Nanobody variants against a putative transcriptional regulator from Marinitoga

The target is a putative transcriptional regulator from Marinitoga.

Target sequence: MLEELMKILADKTRLRILNLLFYRPHCVCELTKILDLPQSTVSRHISKMRLIGIIMPKKMGTLTKYSINDKIANKFIFFNYLKHDLFNEYSEDIERSKEYVVLDNNCNL

Starting nanobody, numbered sequentially rather than by an antibody scheme: QLQLVESGGGLVQAGGSMRLSCAASRNIIDYAMGWHRQAPGKQRELVAKITGHRTNYADSVKGRFTISRDNTKNTVYLQMNSLKVEDTAVYYCAAALYYTGELYWGQGTQVTVSS

Predicted structure:
Amino acid sequence: MLEELMKILADKTRLRILNLLFYRPHCVCELTKILDLPQSTVSRHISKMRLIGIIMPKKMGTLTKYSINDKIANKFIFFNYLKHDLFNEYSEDIERSKEYVVLDNNCNL
Amino acid sequence: QLQLVESGGGLVQAGGSMRLSCAASRNIIDYAMGWHRQAPGKQRELVAKITGHRTNYADSVKGRFTISRDNTKNTVYLQMNSLKVEDTAVYYCAAALYYTGELYWGQGTQVTVSS
Repeated sequence: MLEELMKILADKTRLRILNLLFYRPHCVCELTKILDLPQSTVSRHISKMRLIGIIMPKKMGTLTKYSINDKIANKFIFFNYLKHDLFNEYSEDIERSKEYVVLDNNCNL
Repeated sequence: QLQLVESGGGLVQAGGSMRLSCAASRNIIDYAMGWHRQAPGKQRELVAKITGHRTNYADSVKGRFTISRDNTKNTVYLQMNSLKVEDTAVYYCAAALYYTGELYWGQGTQVTVSS
């Protein structure tokens, strides 16, 4: 549903999350550190994006990472352009993603 | 695919210094690198992490340990000064690929600090 997708994308925090997930899969703890937001806030946005199917969970041991749902991303041609525009708009978040990469399964440091 | 081999461990007296090395099987520029340690009966803990431009340390080693990397030699170092008996552990080199977050581990090297 294109309209529902556009409503979900019309939010700065969800655009920042989407940009990060285009870059690589992330767990909620990485997203909270990168975005500098409370975990409850990030979790609510993740839940909304998951409900419409634009992102998917993947369990990796005790850690859940979220990634782009390629079936949805490949269905809409504009995502290719959106990906590039988000990367340019939110490049600082990408640099922070490198800083906060998890070196273990417990989201330390 | 990425292989990590630690070296430089051994026996050292308290107050002494030791440098650990971690040789990688290929270029490490796209990886966050780090050192973990596991003392007998304890959980493995992150000791030091280095990304492209930043370092982070566990509180227990700040001011005594220094992580560094040489991307031209595909090697990561841990300089350990003012060693204490509680630093006795197996030390593991770790790497995480920035693009995927995928983790790689070395086999470990024993560090024993005697009083």

All structures and shifts in binding described here are computational predictions, not measurements.

The first candidate, Y99I in the nanobody's CDR3, scores below the starting sequence. Y99 only grazes the target's Y23 and R24, and the model cannot place the isoleucine reliably. A branched aliphatic side chain may suit this spot poorly, though such faint contacts explain little.

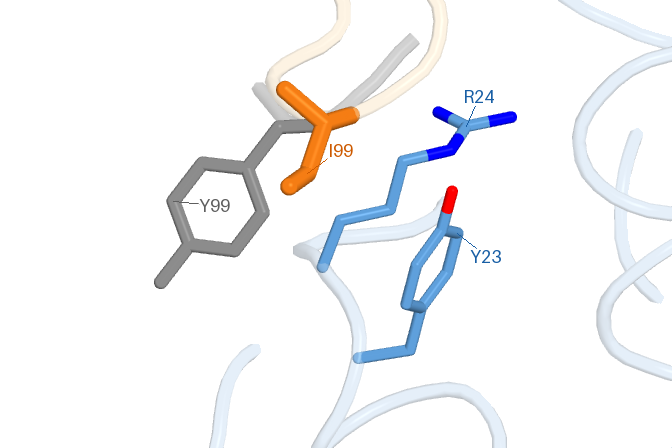
Y99I, with the old side chain in gray, the new one in orange and target residues Y23 and R24 in blue. In every panel, a dashed line is a polar contact in that particular model; the text counts only contacts that most of the models share.

Y99W scores level with the start, which remains the parent sequence, the one each new change is made on. Tryptophan has no dependable position to compare with tyrosine's light touch on target Y23 and R24, but another aromatic appears tolerated.

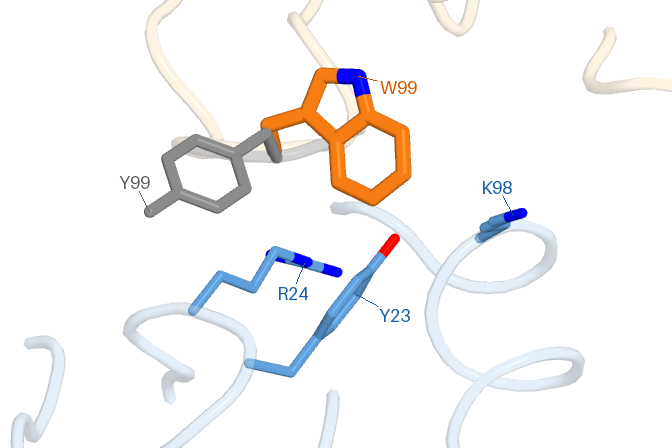
Y99W beside target Y23, R24 and K98.

G52K, in CDR2, scores far above the parent sequence and replaces it. Glycine makes no lasting contact, and lysine only brushes target E99. Elsewhere, binder T51 gains a hydrogen bond to E99 and binder W105 settles against target D104, while binder L46 leaves target L109. A positive charge plausibly suits this glutamate-bearing helix, and replacing glycine may also steady the loop.

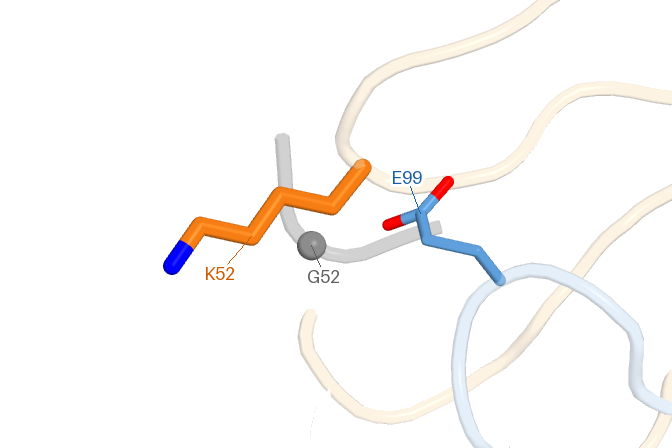
G52K beside target E99.

With K52 in place, Y99S is more likely to bind, by the model, and is carried forward. Tyrosine in this background rests against target Y23, whereas serine just skims Y23 and R24. The ring's packing seems dispensable, and a small polar group may sit more comfortably here.

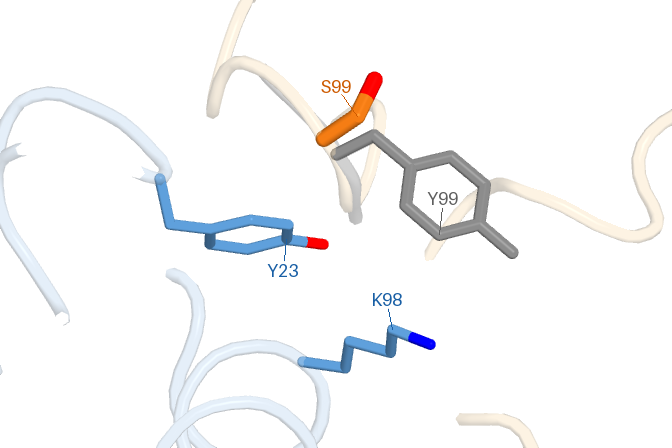
Y99S with target Y23 and K98.

Y98W, in CDR3, scores far below the parent sequence. Tyrosine lies against target K98 and V101, with a backbone hydrogen bond to Y23. Tryptophan moves that bond to target R24 and trades V101 for I94. Binder H53 gains a hydrogen bond to target E99, but binder K49, A96 and W105 lose contacts with E99, V101 and D104, respectively. The larger ring probably shifts the whole interface.

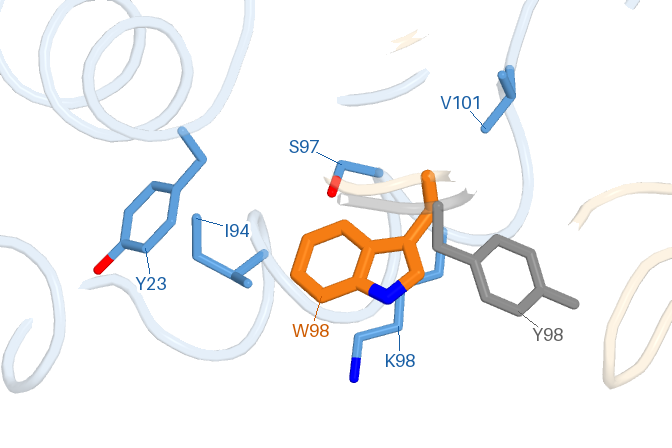
Y98W among target Y23, I94, S97, K98 and V101.

The CDR2 change R54N leaves predicted binding about the same and is not kept. Arginine hardly reaches target E99, while asparagine packs against it and forms a hydrogen bond. An added bond need not help, perhaps because both partners give up bonds to water to make it.

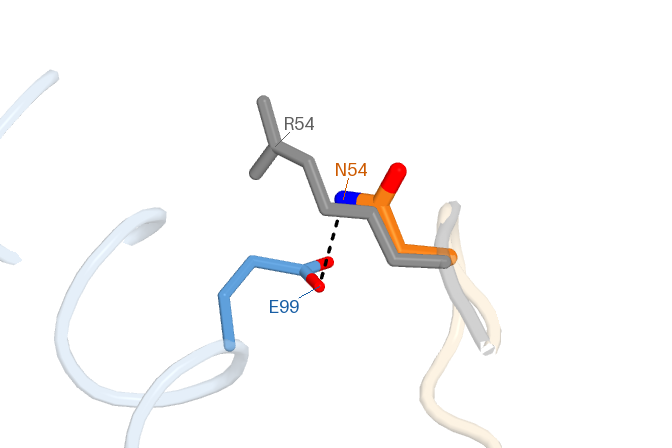
R54N next to target E99.

Changing the binder's CDR3 with L103D makes it far less likely to bind, by the model. The leucine packs against the target's own L103 and D104. Aspartate bonds to the backbone of D104 but puts two negative charges close together. Repulsion and lost hydrophobic contact likely outweigh the gains: a salt bridge from binder R44 to D104, and binder A96 meeting target L103.

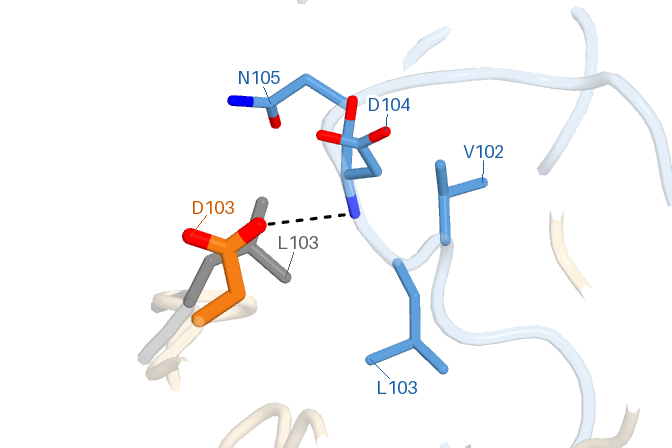
Binder L103D with target V102, L103, D104 and N105.

T100L, also in CDR3, falls far below the parent sequence. Threonine lightly touches target R24 and P25, and the leucine's placement is uncertain. A larger, greasier side chain may not fit beside this target loop.

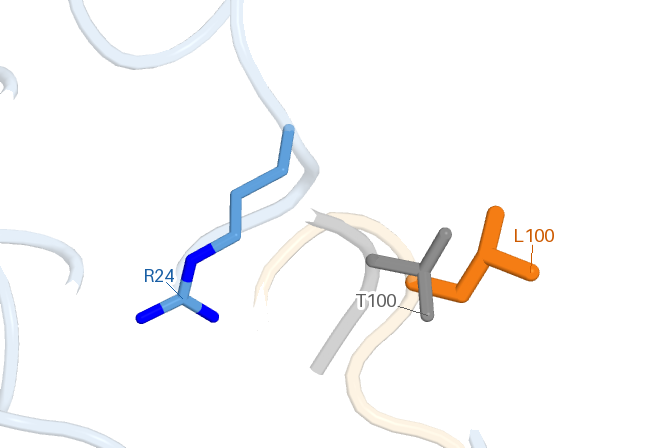
T100L near target R24.

S99G scores below the parent sequence, so serine stays. Both residues make only glancing contact with target Y23 and R24, which leaves the difference unexplained. One possibility is that glycine makes CDR3 too flexible.

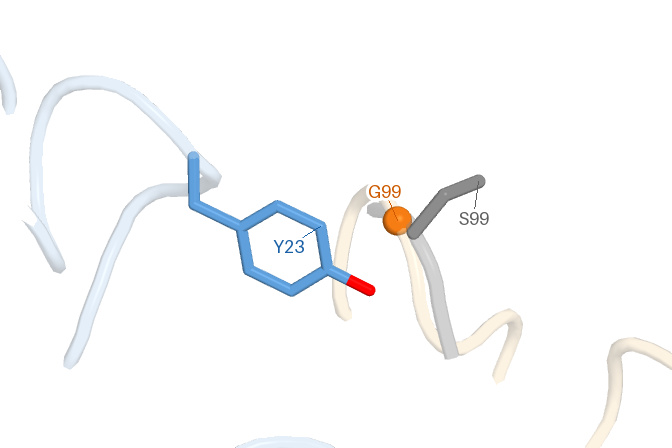
S99G near target Y23.

T51A, in CDR2, scores above the parent sequence and joins K52 and S99 in it. Alanine gives up threonine's hydrogen bond to target E99 but still packs there. Meanwhile, binder H53 forms a hydrogen bond to E99, and binder K52 a salt bridge with target E95. The smaller residue may let its neighbors approach the helix more favorably.

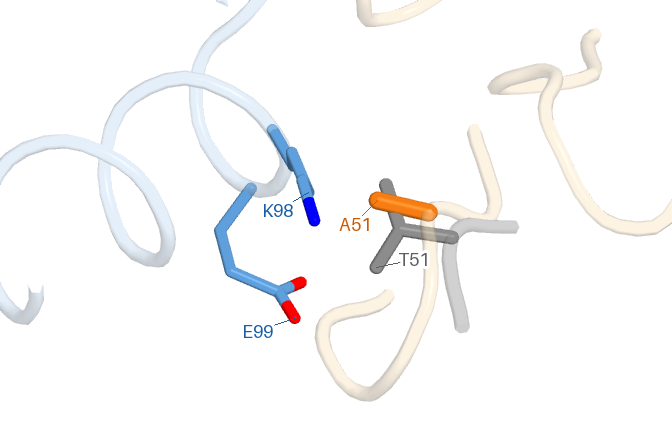
T51A with target K98 and E99.

By the model, the Y98E candidate is far less likely to bind. Tyrosine now makes backbone hydrogen bonds to target Y23 and R24 and lies against K98 and V101, whereas glutamate finds no convincing position. The chance of pairing with the target's lysine apparently cannot replace the ring's packing.

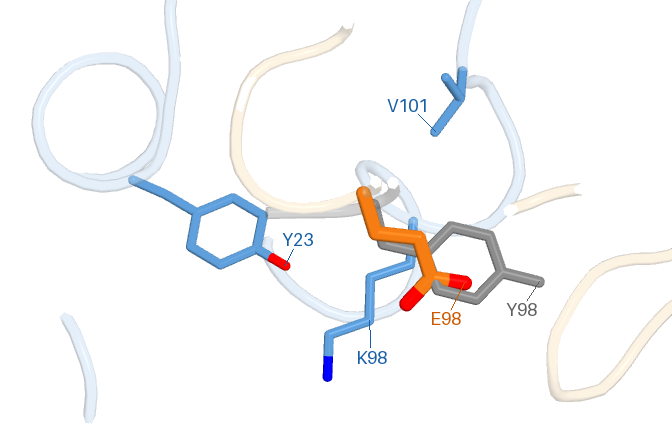
Y98E with target Y23, K98 and V101.

M33E, in CDR1, scores below the parent sequence. Either residue scarcely reaches target L103, and the differences appear in CDR2. Binder K52 exchanges its salt bridge with target E95 for packing against K98, and binder H53 loses its hydrogen bonds to target E99. The new charge may disturb that loop indirectly.

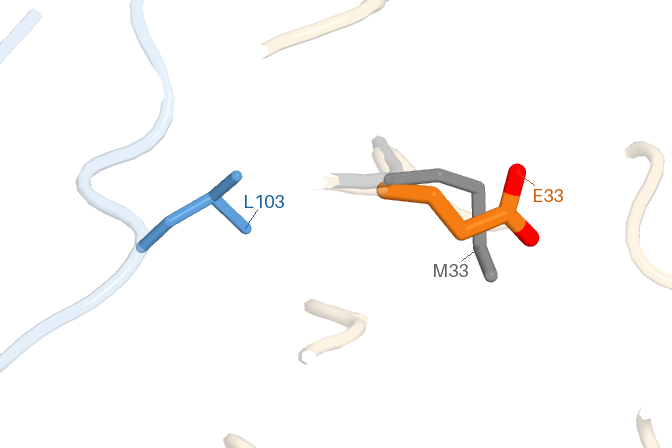
M33E beside target L103.

T100S scores on a par with the parent sequence, which keeps its threonine. Both side chains sit at the fringe of target R24 and P25. Taken with T100L, this suggests that being small and polar matters here, while threonine's methyl group does not.

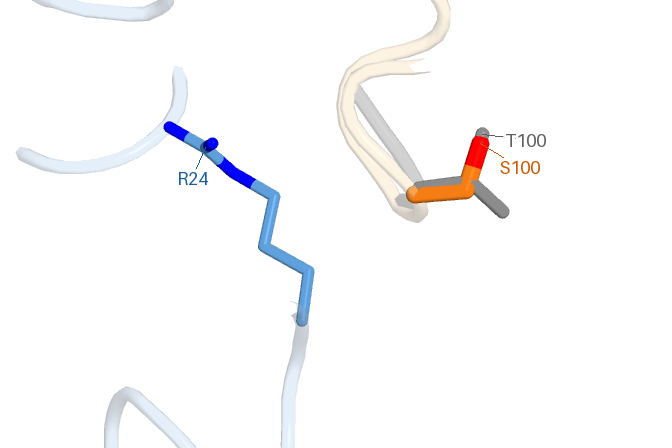
T100S near target R24.

With A95I in CDR3, the model rates binding as less likely. Alanine grazes target L103, and isoleucine holds no consistent contact. Binder D30 gains packing and a salt bridge with target K98, and binder A32 meets V101. However, binder H36 and K49 lose hydrogen bonds to target D104 and the E99 backbone, and binder L46 leaves N108. The extra bulk may tilt the nanobody toward CDR1.

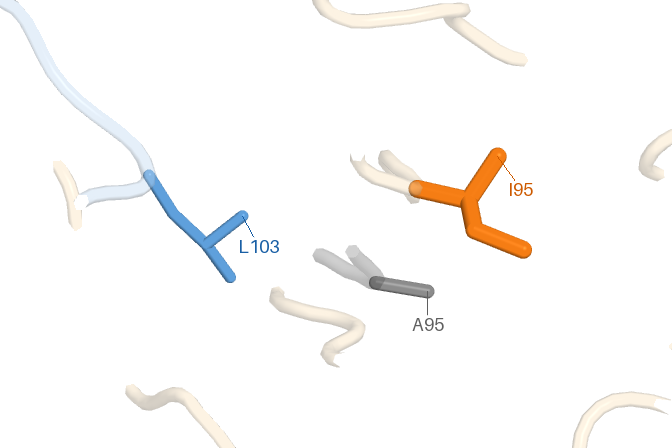
A95I next to target L103.

G34L, in CDR1, scores far below the parent sequence. Glycine lies just within reach of target L103, and the model cannot settle on a position for leucine. The absence of a side chain may be what leaves room for the target's leucine.

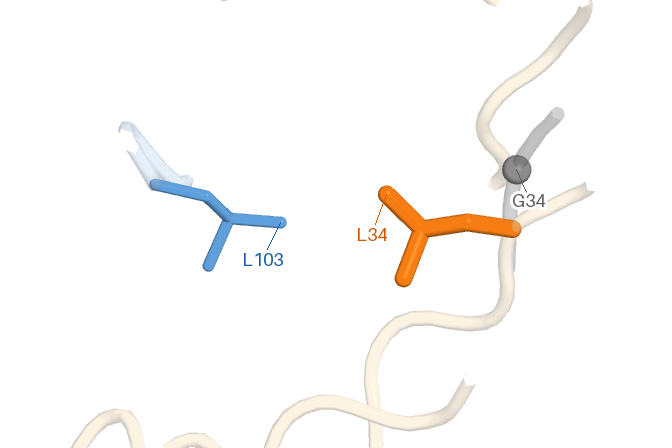
G34L beside target L103.

R54L roughly ties with the parent sequence and is not adopted. Leucine preserves the backbone hydrogen bond to target E99 and the packing against E99 and Y100 that arginine makes in this background. It loses only a hydrogen bond to the backbone of target L109. As with R54N, the positive charge seems unnecessary.

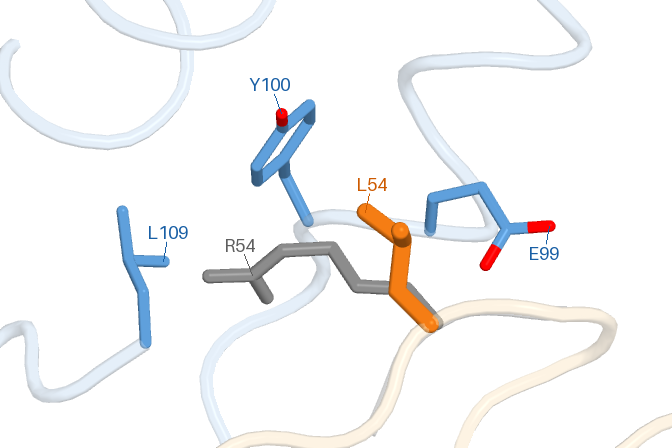
R54L with target E99, Y100 and L109.

The best design overall carries T51A, G52K and Y99S. It scores far above the start, and its interface is predicted with confidence.

Final sequence: QLQLVESGGGLVQAGGSMRLSCAASRNIIDYAMGWHRQAPGKQRELVAKIAKHRTNYADSVKGRFTISRDNTKNTVYLQMNSLKVEDTAVYYCAAALYSTGELYWGQGTQVTVSS

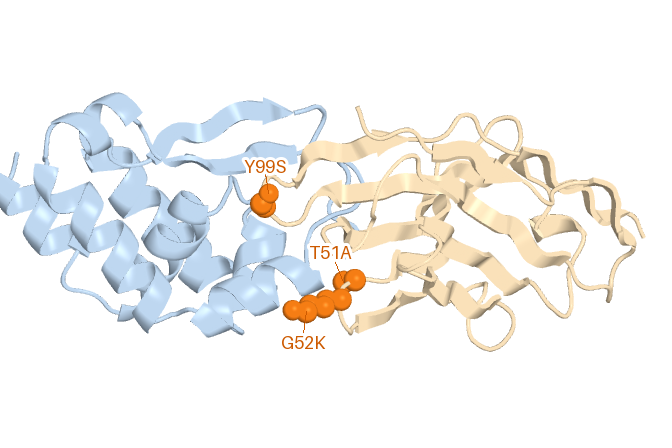
The final complex, with the target in pale blue, the binder in pale orange and the side chains changed by T51A, G52K and Y99S as orange spheres.

Against this target, the predictions favor close packing around the loop from V101 to D104. Binder Y98 and A96 cover target V101, binder H36 and L103 meet target L103 and D104, and binder W105 also rests on D104. Position 98 does best with tyrosine, rather than a larger ring or an acid, and binder position 103 with a hydrophobic side chain instead of a negative one. Near target L103, the model prefers binder positions 34 and 95 small, and methionine over glutamate at 33.

Along the target's E95 and E99, the predictions favor a CDR2 that offers positive charge and hydrogen bonds. Binder K52 pairs with E95, H53 bonds to E99, and K49 bonds to the backbone of E99 and V101, with a small alanine preferred at 51. Position 54 accepts arginine, asparagine or leucine. Beside target Y23, R24 and P25, small polar residues fare best at binder positions 99 and 100, and the ones to avoid are isoleucine or glycine at 99 and leucine at 100.